Engineer: The target is dihydrofolate reductase from a Rhodobiaceae bacterium: MKLDISIILARSSNNVIGHKNKLPWNIPGDLKYYKKVTMGKPIIMGRITHESIGKVLPGRLNIIVTKNHNYKKDDCIVVNTVDQALAVAKEFVKKNKLHEIFVIGGVQIYKSTMEDATKVYLTEVHKDYEGDKVIDSFDSNEWKEISRTYNAKSINEDSDYSFVILKRIKA

The starting design is a 72-residue minibinder: ESEVFKSVLKDAEAILFPEERAFFFAAAKALKDLMDSGEIPKEDAEKILLPLARKDFQKQQALYYGGLASDQ

Here is the predicted structure of the unmutated complex.
Amino acid sequence: MKLDISIILARSSNNVIGHKNKLPWNIPGDLKYYKKVTMGKPIIMGRITHESIGKVLPGRLNIIVTKNHNYKKDDCIVVNTVDQALAVAKEFVKKNKLHEIFVIGGVQIYKSTMEDATKVYLTEVHKDYEGDKVIDSFDSNEWKEISRTYNAKSINEDSDYSFVILKRIKA
Amino acid sequence: ESEVFKSVLKDAEAILFPEERAFFFAAAKALKDLMDSGEIPKEDAEKILLPLARKDFQKQQALYYGGLASDQ
């Protein structure tokens, strides 16, 4: 049974993903896409990411990773390691006949799961931005682009953007 | 009818959390009523709506991607 462990992120033409803990752009269409592709699926996040969101994301199994063994949160699954998070997510997808797990951040959770990741949902924001957080290109020897959808900016969006899906080339 | 209002209200319904959505819709409705009554021109109503929407939408997006952007 084929399972995807998917990372989802957005970056600018100059590889910026953030500046001073904020996104430098406003693209509501990207958030609509984010919600659409994650809905109904388990989402793995670090405690700081959960606290930044400030609520349990509806319609998805929220799995929070923290080294704080005393951390509790209603309507979420709290675990202490990434391996525990993946085990919980894998049981959920099997039970619900799903095939995809999302990793939604932060940076430490992405780093800890990158070797396991099989798929990347990448929103390319087609403009340069000033930023203090960047991510390098995904190596084309390791990742293959399997989908690209261009979106012209709407009146309330800052830039054109593309939804890109990368899939890990089998090792 | 304003395509700006239609687009923005559609986006707000799709992406804002319920409490933020209710607050935004109340503000947008007040502005739309002023526009529909003729008390303010459509262009002026749109110039007020767009920055208001940007504030709420950017905040919502930052919450979703905030953990990615933060150094933890």

Where does it sit?

Analyst: Binder helix 3 reaches into a pocket lined by target L9, I17, L23, D30 and Y34, while helix 1 lies across target P28, K32, I155 and N156. The structures, and every gain, loss or tie described here, are computational estimates, not measurements.

Engineer: What do Y65L and G67L do to the binder?

Analyst: Predicted binding is reduced, and the variant cannot be placed reliably. Binder Y65 packs in the pocket and hydrogen-bonds to target D30, a bond leucine cannot make. Bulk at G67, near target G106 and V107, may also crowd the site.

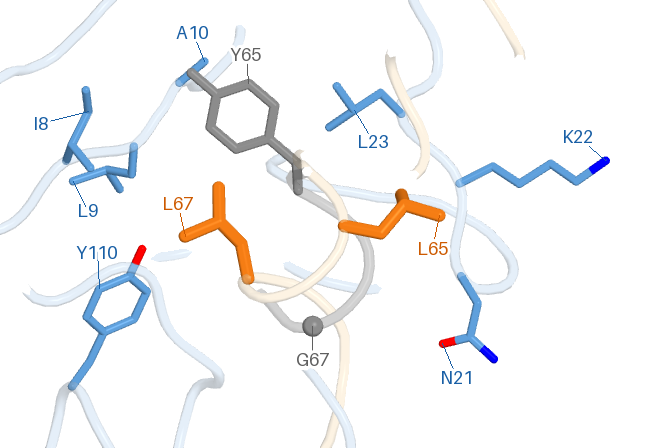
Y65L and G67L near target L9, A10 and L23, with old side chains gray, new ones orange and target residues blue. These views use one predicted model apiece and draw its polar contacts as dashes; the text counts only contacts that most of the models share.

Engineer: And D11R, F57M and L68E?

Analyst: The modelled interface deteriorates, leaving the pose uncertain. Arginine would repel target K32, the salt-bridge partner of binder D11, and glutamate would put charge against target L9, I17 and Y110. Neither effect is separable from replacing F57 beside target P28.

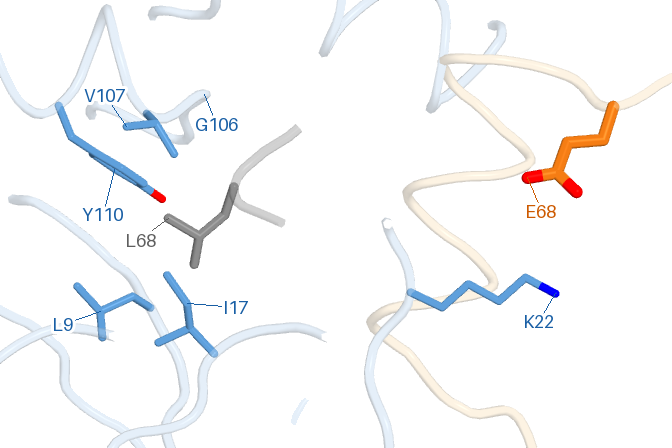
L68E, overlaid on the earlier pose, near target L9, I17 and Y110.

Engineer: What about I15E, F17E and L50Y?

Analyst: They are predicted to diminish binding, with no dependable pose. Binder I15 covers target P28, L31 and K32, F17 covers K55 and L57, and L50 meets N156. Glutamates probably suit those largely nonpolar contacts poorly, despite the nearby lysines.

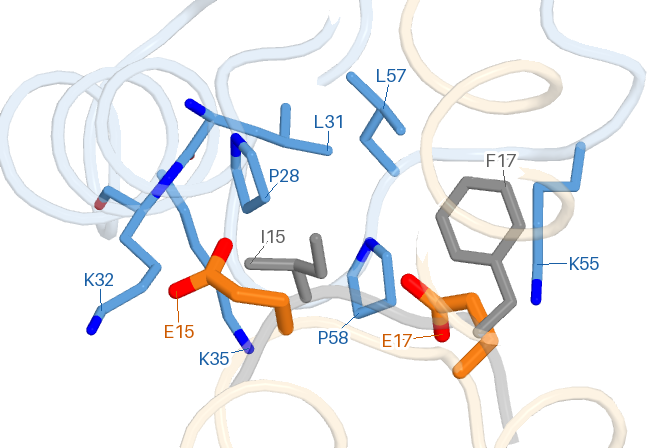
I15E and F17E, overlaid on the earlier pose, near target L31, K32 and L57.

Engineer: How do S7T, Q60M and A69I fare?

Analyst: Predicted binding is greatly improved, making this the best design so far. Binder A69 touched only target N21; isoleucine also reaches I17, G18, K22 and L23, plausibly filling spare room. T7 grazes target S154 and I155, and M60 keeps the L31 contact. Binder Q61 also shifts from target N26 toward L23 and W25, so no single change earns the credit.

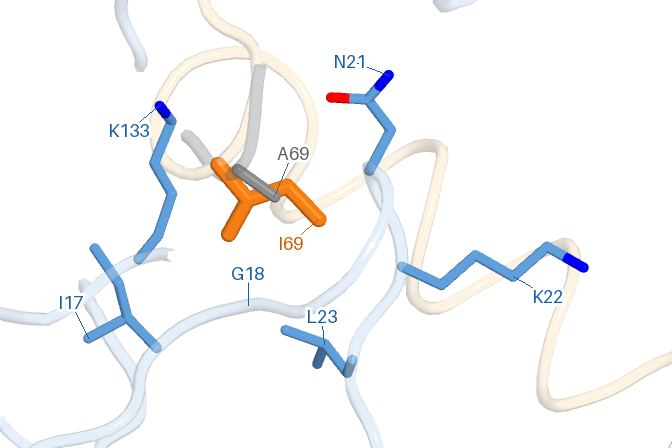
A69I beside target I17, G18, N21, K22 and L23.

Engineer: With those kept, what follows from E3D and L68F?

Analyst: Predicted binding is reduced. Binder position 3 loses a faint touch on target I155, while F68 keeps leucine's partners and adds target I135. The contacts leave the decline unexplained, though the ring may fit awkwardly.

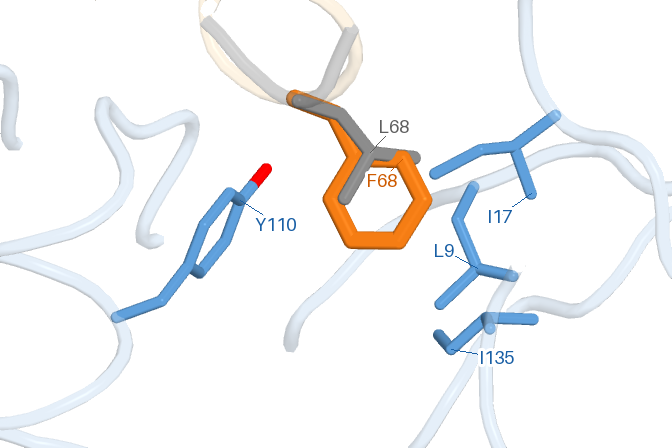
L68F among target L9, I17, Y110 and I135.

Engineer: Suppose the substitutions are I15T, L50I and Y64Q.

Analyst: The modelled interface deteriorates sharply. Binder position 15 loses target P28, position 50 loses N156, and position 64 loses L57 and a backbone hydrogen bond to Y34. Thinner hydrophobic coverage is a likely cause.

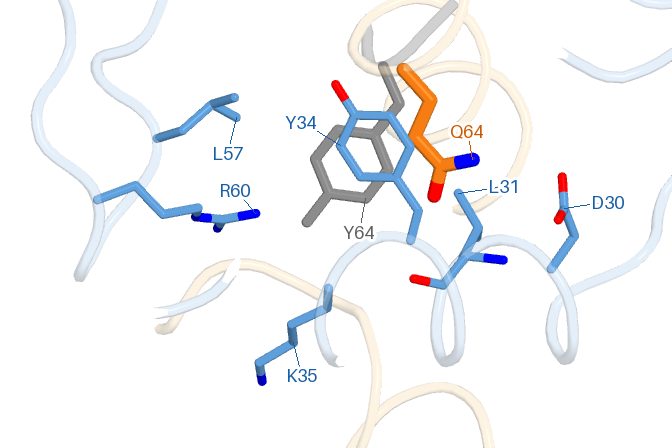
Y64Q near target L31, Y34 and L57.

Engineer: What happens with T7H and D11W?

Analyst: This pair is predicted to diminish binding. Binder H7 rests on target I155, and W11 on P28, G29 and K32, but the K32 salt bridge disappears, as does binder M60's contact with target L31. The added surface apparently cannot compensate.

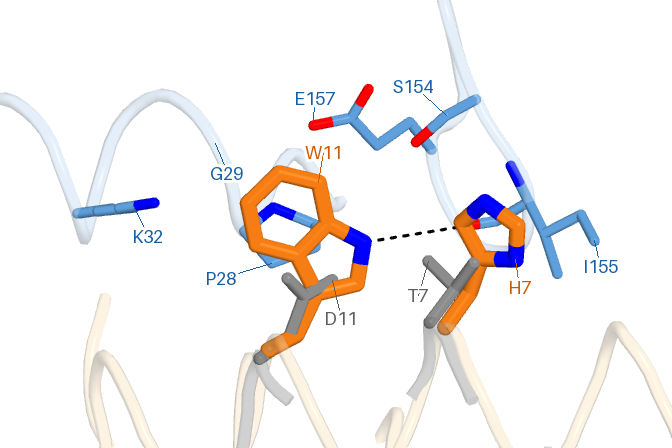
D11W and T7H near target P28, K32 and I155.

Engineer: And E3L with F57A?

Analyst: Predicted binding is reduced. Binder L3 now packs against target I155, but alanine only brushes P28, which F57 covered, and binder M60 slips off target L31. Removing the ring may leave a gap.

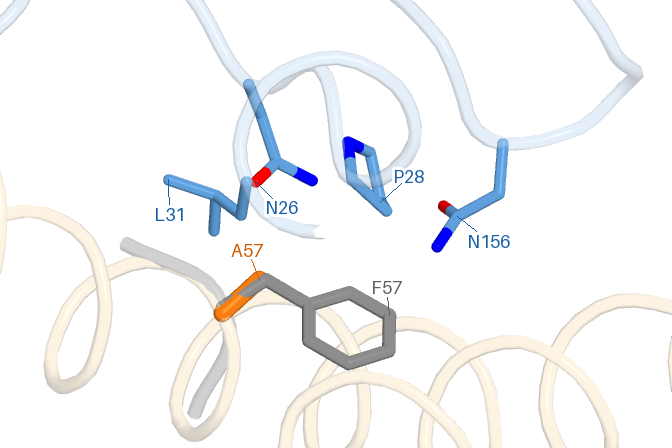
F57A near target N26, P28 and L31.

Engineer: Where do Q58M and Q61S lead?

Analyst: The modelled interface improves, and this becomes the best design so far. Binder Q58 only grazed target N26, whereas methionine lies against W25 and N26. S61 retains target L23 but gives up L31 and the hydrogen bonds to the W25 and I27 backbone. Methionine's packing may outweigh those losses, or serine may relieve crowding.

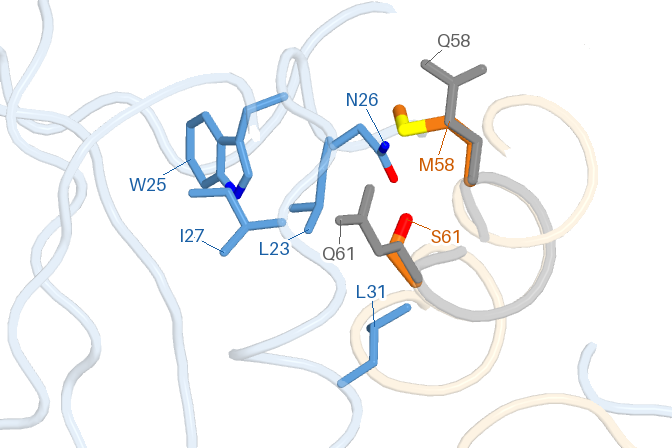
Q61S and Q58M beside target L23, W25, N26 and I27.

Engineer: From there, what about D11V and S61I?

Analyst: Predicted binding is greatly reduced, and no reliable arrangement emerges. Valine cannot form the salt bridge to target K32, and branched isoleucine may fit poorly where serine meets target L23.

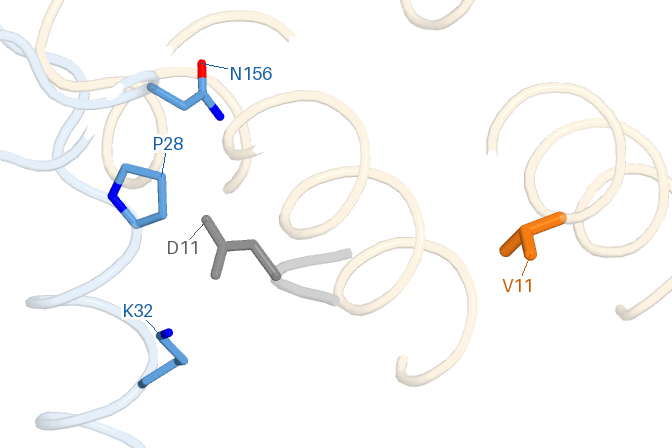
D11V, overlaid on the earlier pose, near target P28, K32 and N156.

Engineer: How about V8I and M60F?

Analyst: The modelled interface deteriorates badly, and the binder's placement becomes doubtful. Binder V8 sits against target N156, and M60 by now hardly meets L31. Both replacements are bulkier, so crowding is possible but unconfirmed.

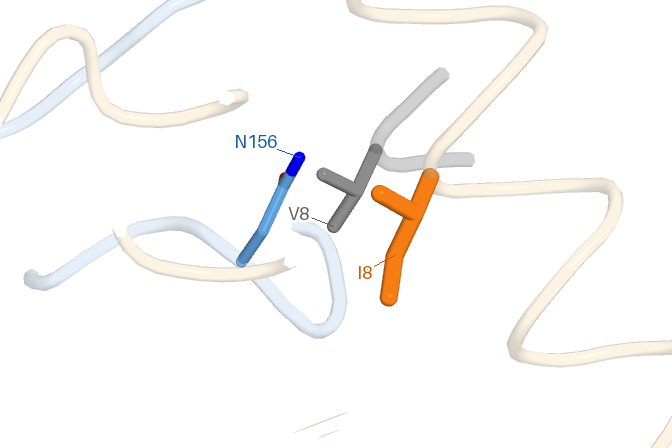
V8I beside target N156.

Engineer: What comes of Y64R and L68V?

Analyst: They are predicted to diminish binding substantially. Binder R64 gains a salt bridge to target D30 and a hydrogen bond to T123, but leaves L31 and L57. V68 loses target L9, I17 and Y110. The new polar bonds seemingly cannot repay the lost packing and the cost of burying charge.

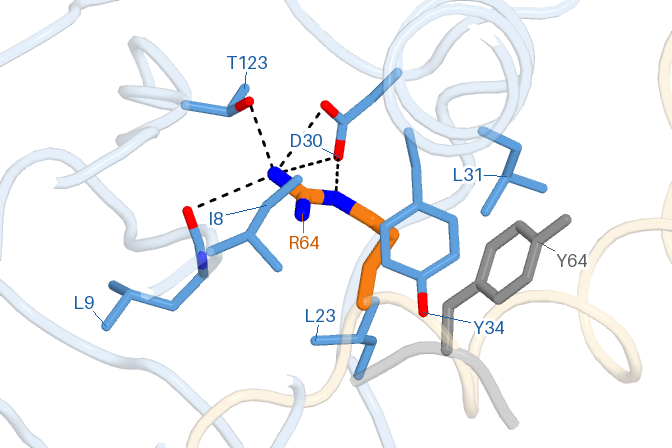
Y64R among target I8, L9, D30, Y34 and T123.

Engineer: And V8R with L50S?

Analyst: Predicted binding is reduced severely, with no trustworthy pose. Both binder positions face target N156, V8 closely and L50 marginally. Polar replacements might disturb that patch or the packing between the binder's own helices.

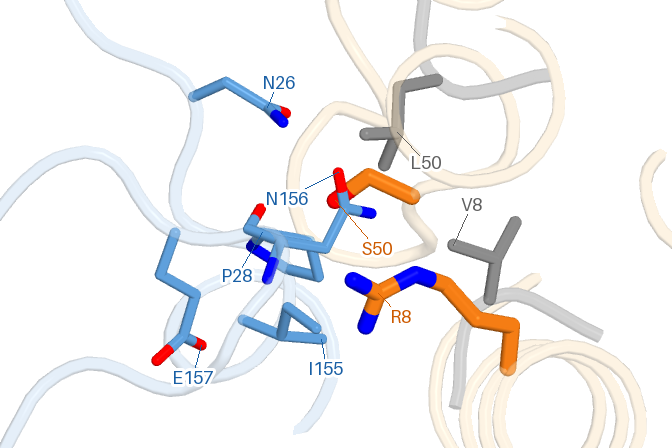
V8R and L50S, overlaid on the earlier pose, near target I155 and N156.

Engineer: What do V8A and I69Q give?

Analyst: A large deterioration of the modelled interface. Binder A8 scarcely reaches target N156. Q69 keeps only target N21, losing I17, G18, K22, L23 and a backbone hydrogen bond to K133. Both sites probably need their nonpolar bulk.

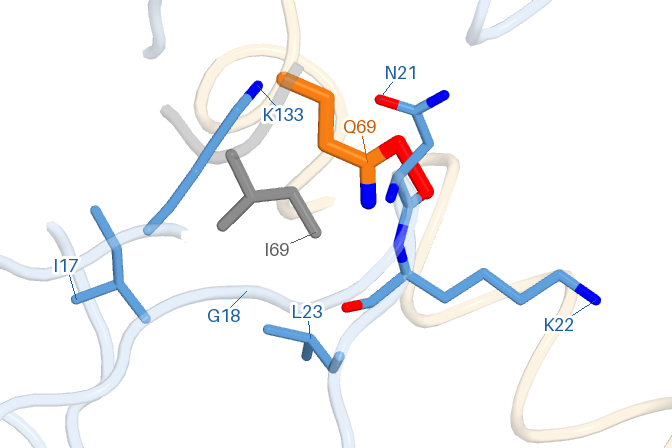
I69Q near target I17, N21, L23 and K133.

Engineer: What about F57M and I69V?

Analyst: Predicted binding is essentially unchanged, so neither is carried forward. Binder M57 keeps target P28 and adds L31, while V69 holds G18, N21 and K22 but loses I17, L23 and the K133 bond. Either both hydrophobic swaps are tolerated or their effects cancel.

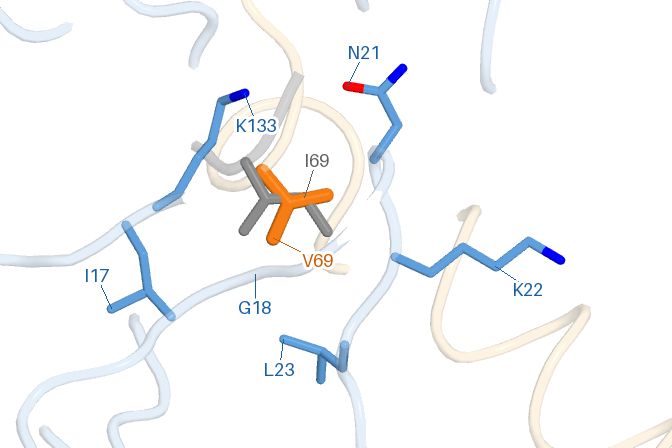
I69V near target G18, N21 and K22.

Engineer: How do A62K and L63V turn out?

Analyst: They are predicted to boost binding, and join the best design so far. Binder K62 gains a light touch on target N21, and V63 rests on I53 as leucine did. Such small contact changes do not explain the gain.

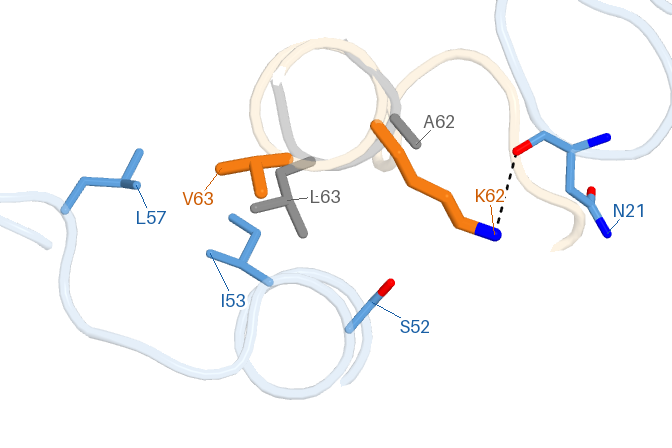
L63V and A62K near target I53 and N21.

Engineer: And K10N with R21K?

Analyst: The modelled interface holds about level, and neither substitution is kept. These binder positions, in helices 1 and 2, have no lasting target contact before or after.

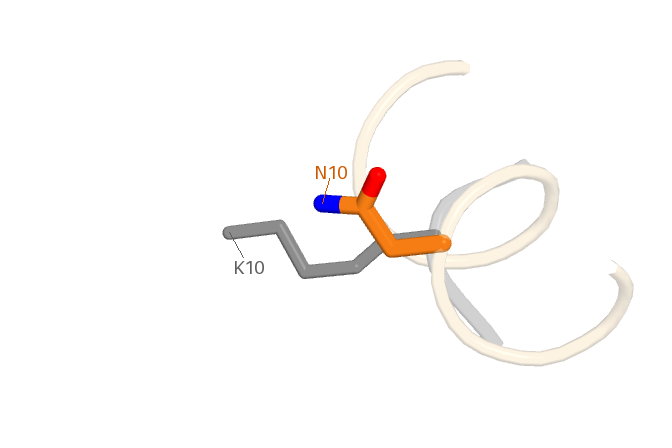
K10N, with no target residue close enough to draw.

Engineer: Which design is best overall?

Analyst: The one carrying S7T, Q58M, Q60M, Q61S, A62K, L63V and A69I, with a confidently modelled interface and predicted binding far above the start: ESEVFKTVLKDAEAILFPEERAFFFAAAKALKDLMDSGEIPKEDAEKILLPLARKDFMKMSKVYYGGLISDQ

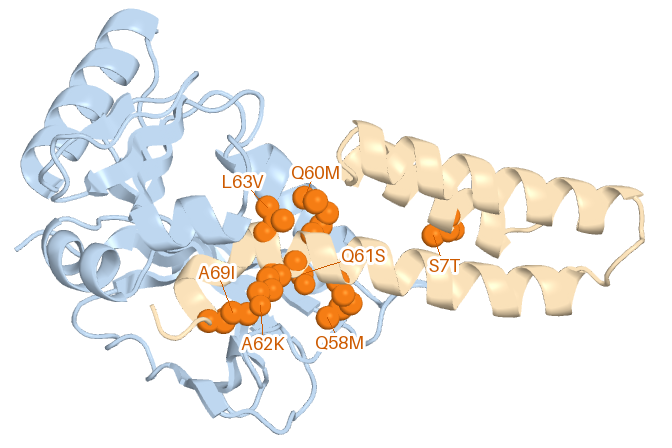
The final complex, with the target pale blue, the binder pale orange and changed side chains as orange spheres.

Engineer: So what does this target want from a binder?

Analyst: The predictions favor a largely hydrophobic helix 3: Y64 against target L31 and Y34, Y65 bonded to target D30, L68 against target L9, I17 and Y110, and isoleucine or perhaps valine at 69 along the target's N21 loop. They also favor phenylalanine or methionine at binder 57, and M58 paired with a small S61. Around the rim, they favor an acidic D11 facing target K32, V8 against target N156, and nonpolar I15 and F17.

Things to avoid are charged or polar replacements at the hydrophobic positions, losing the K32 salt bridge, and resizing binder V8 or L68. Because substitutions always come in groups, each preference remains an inference.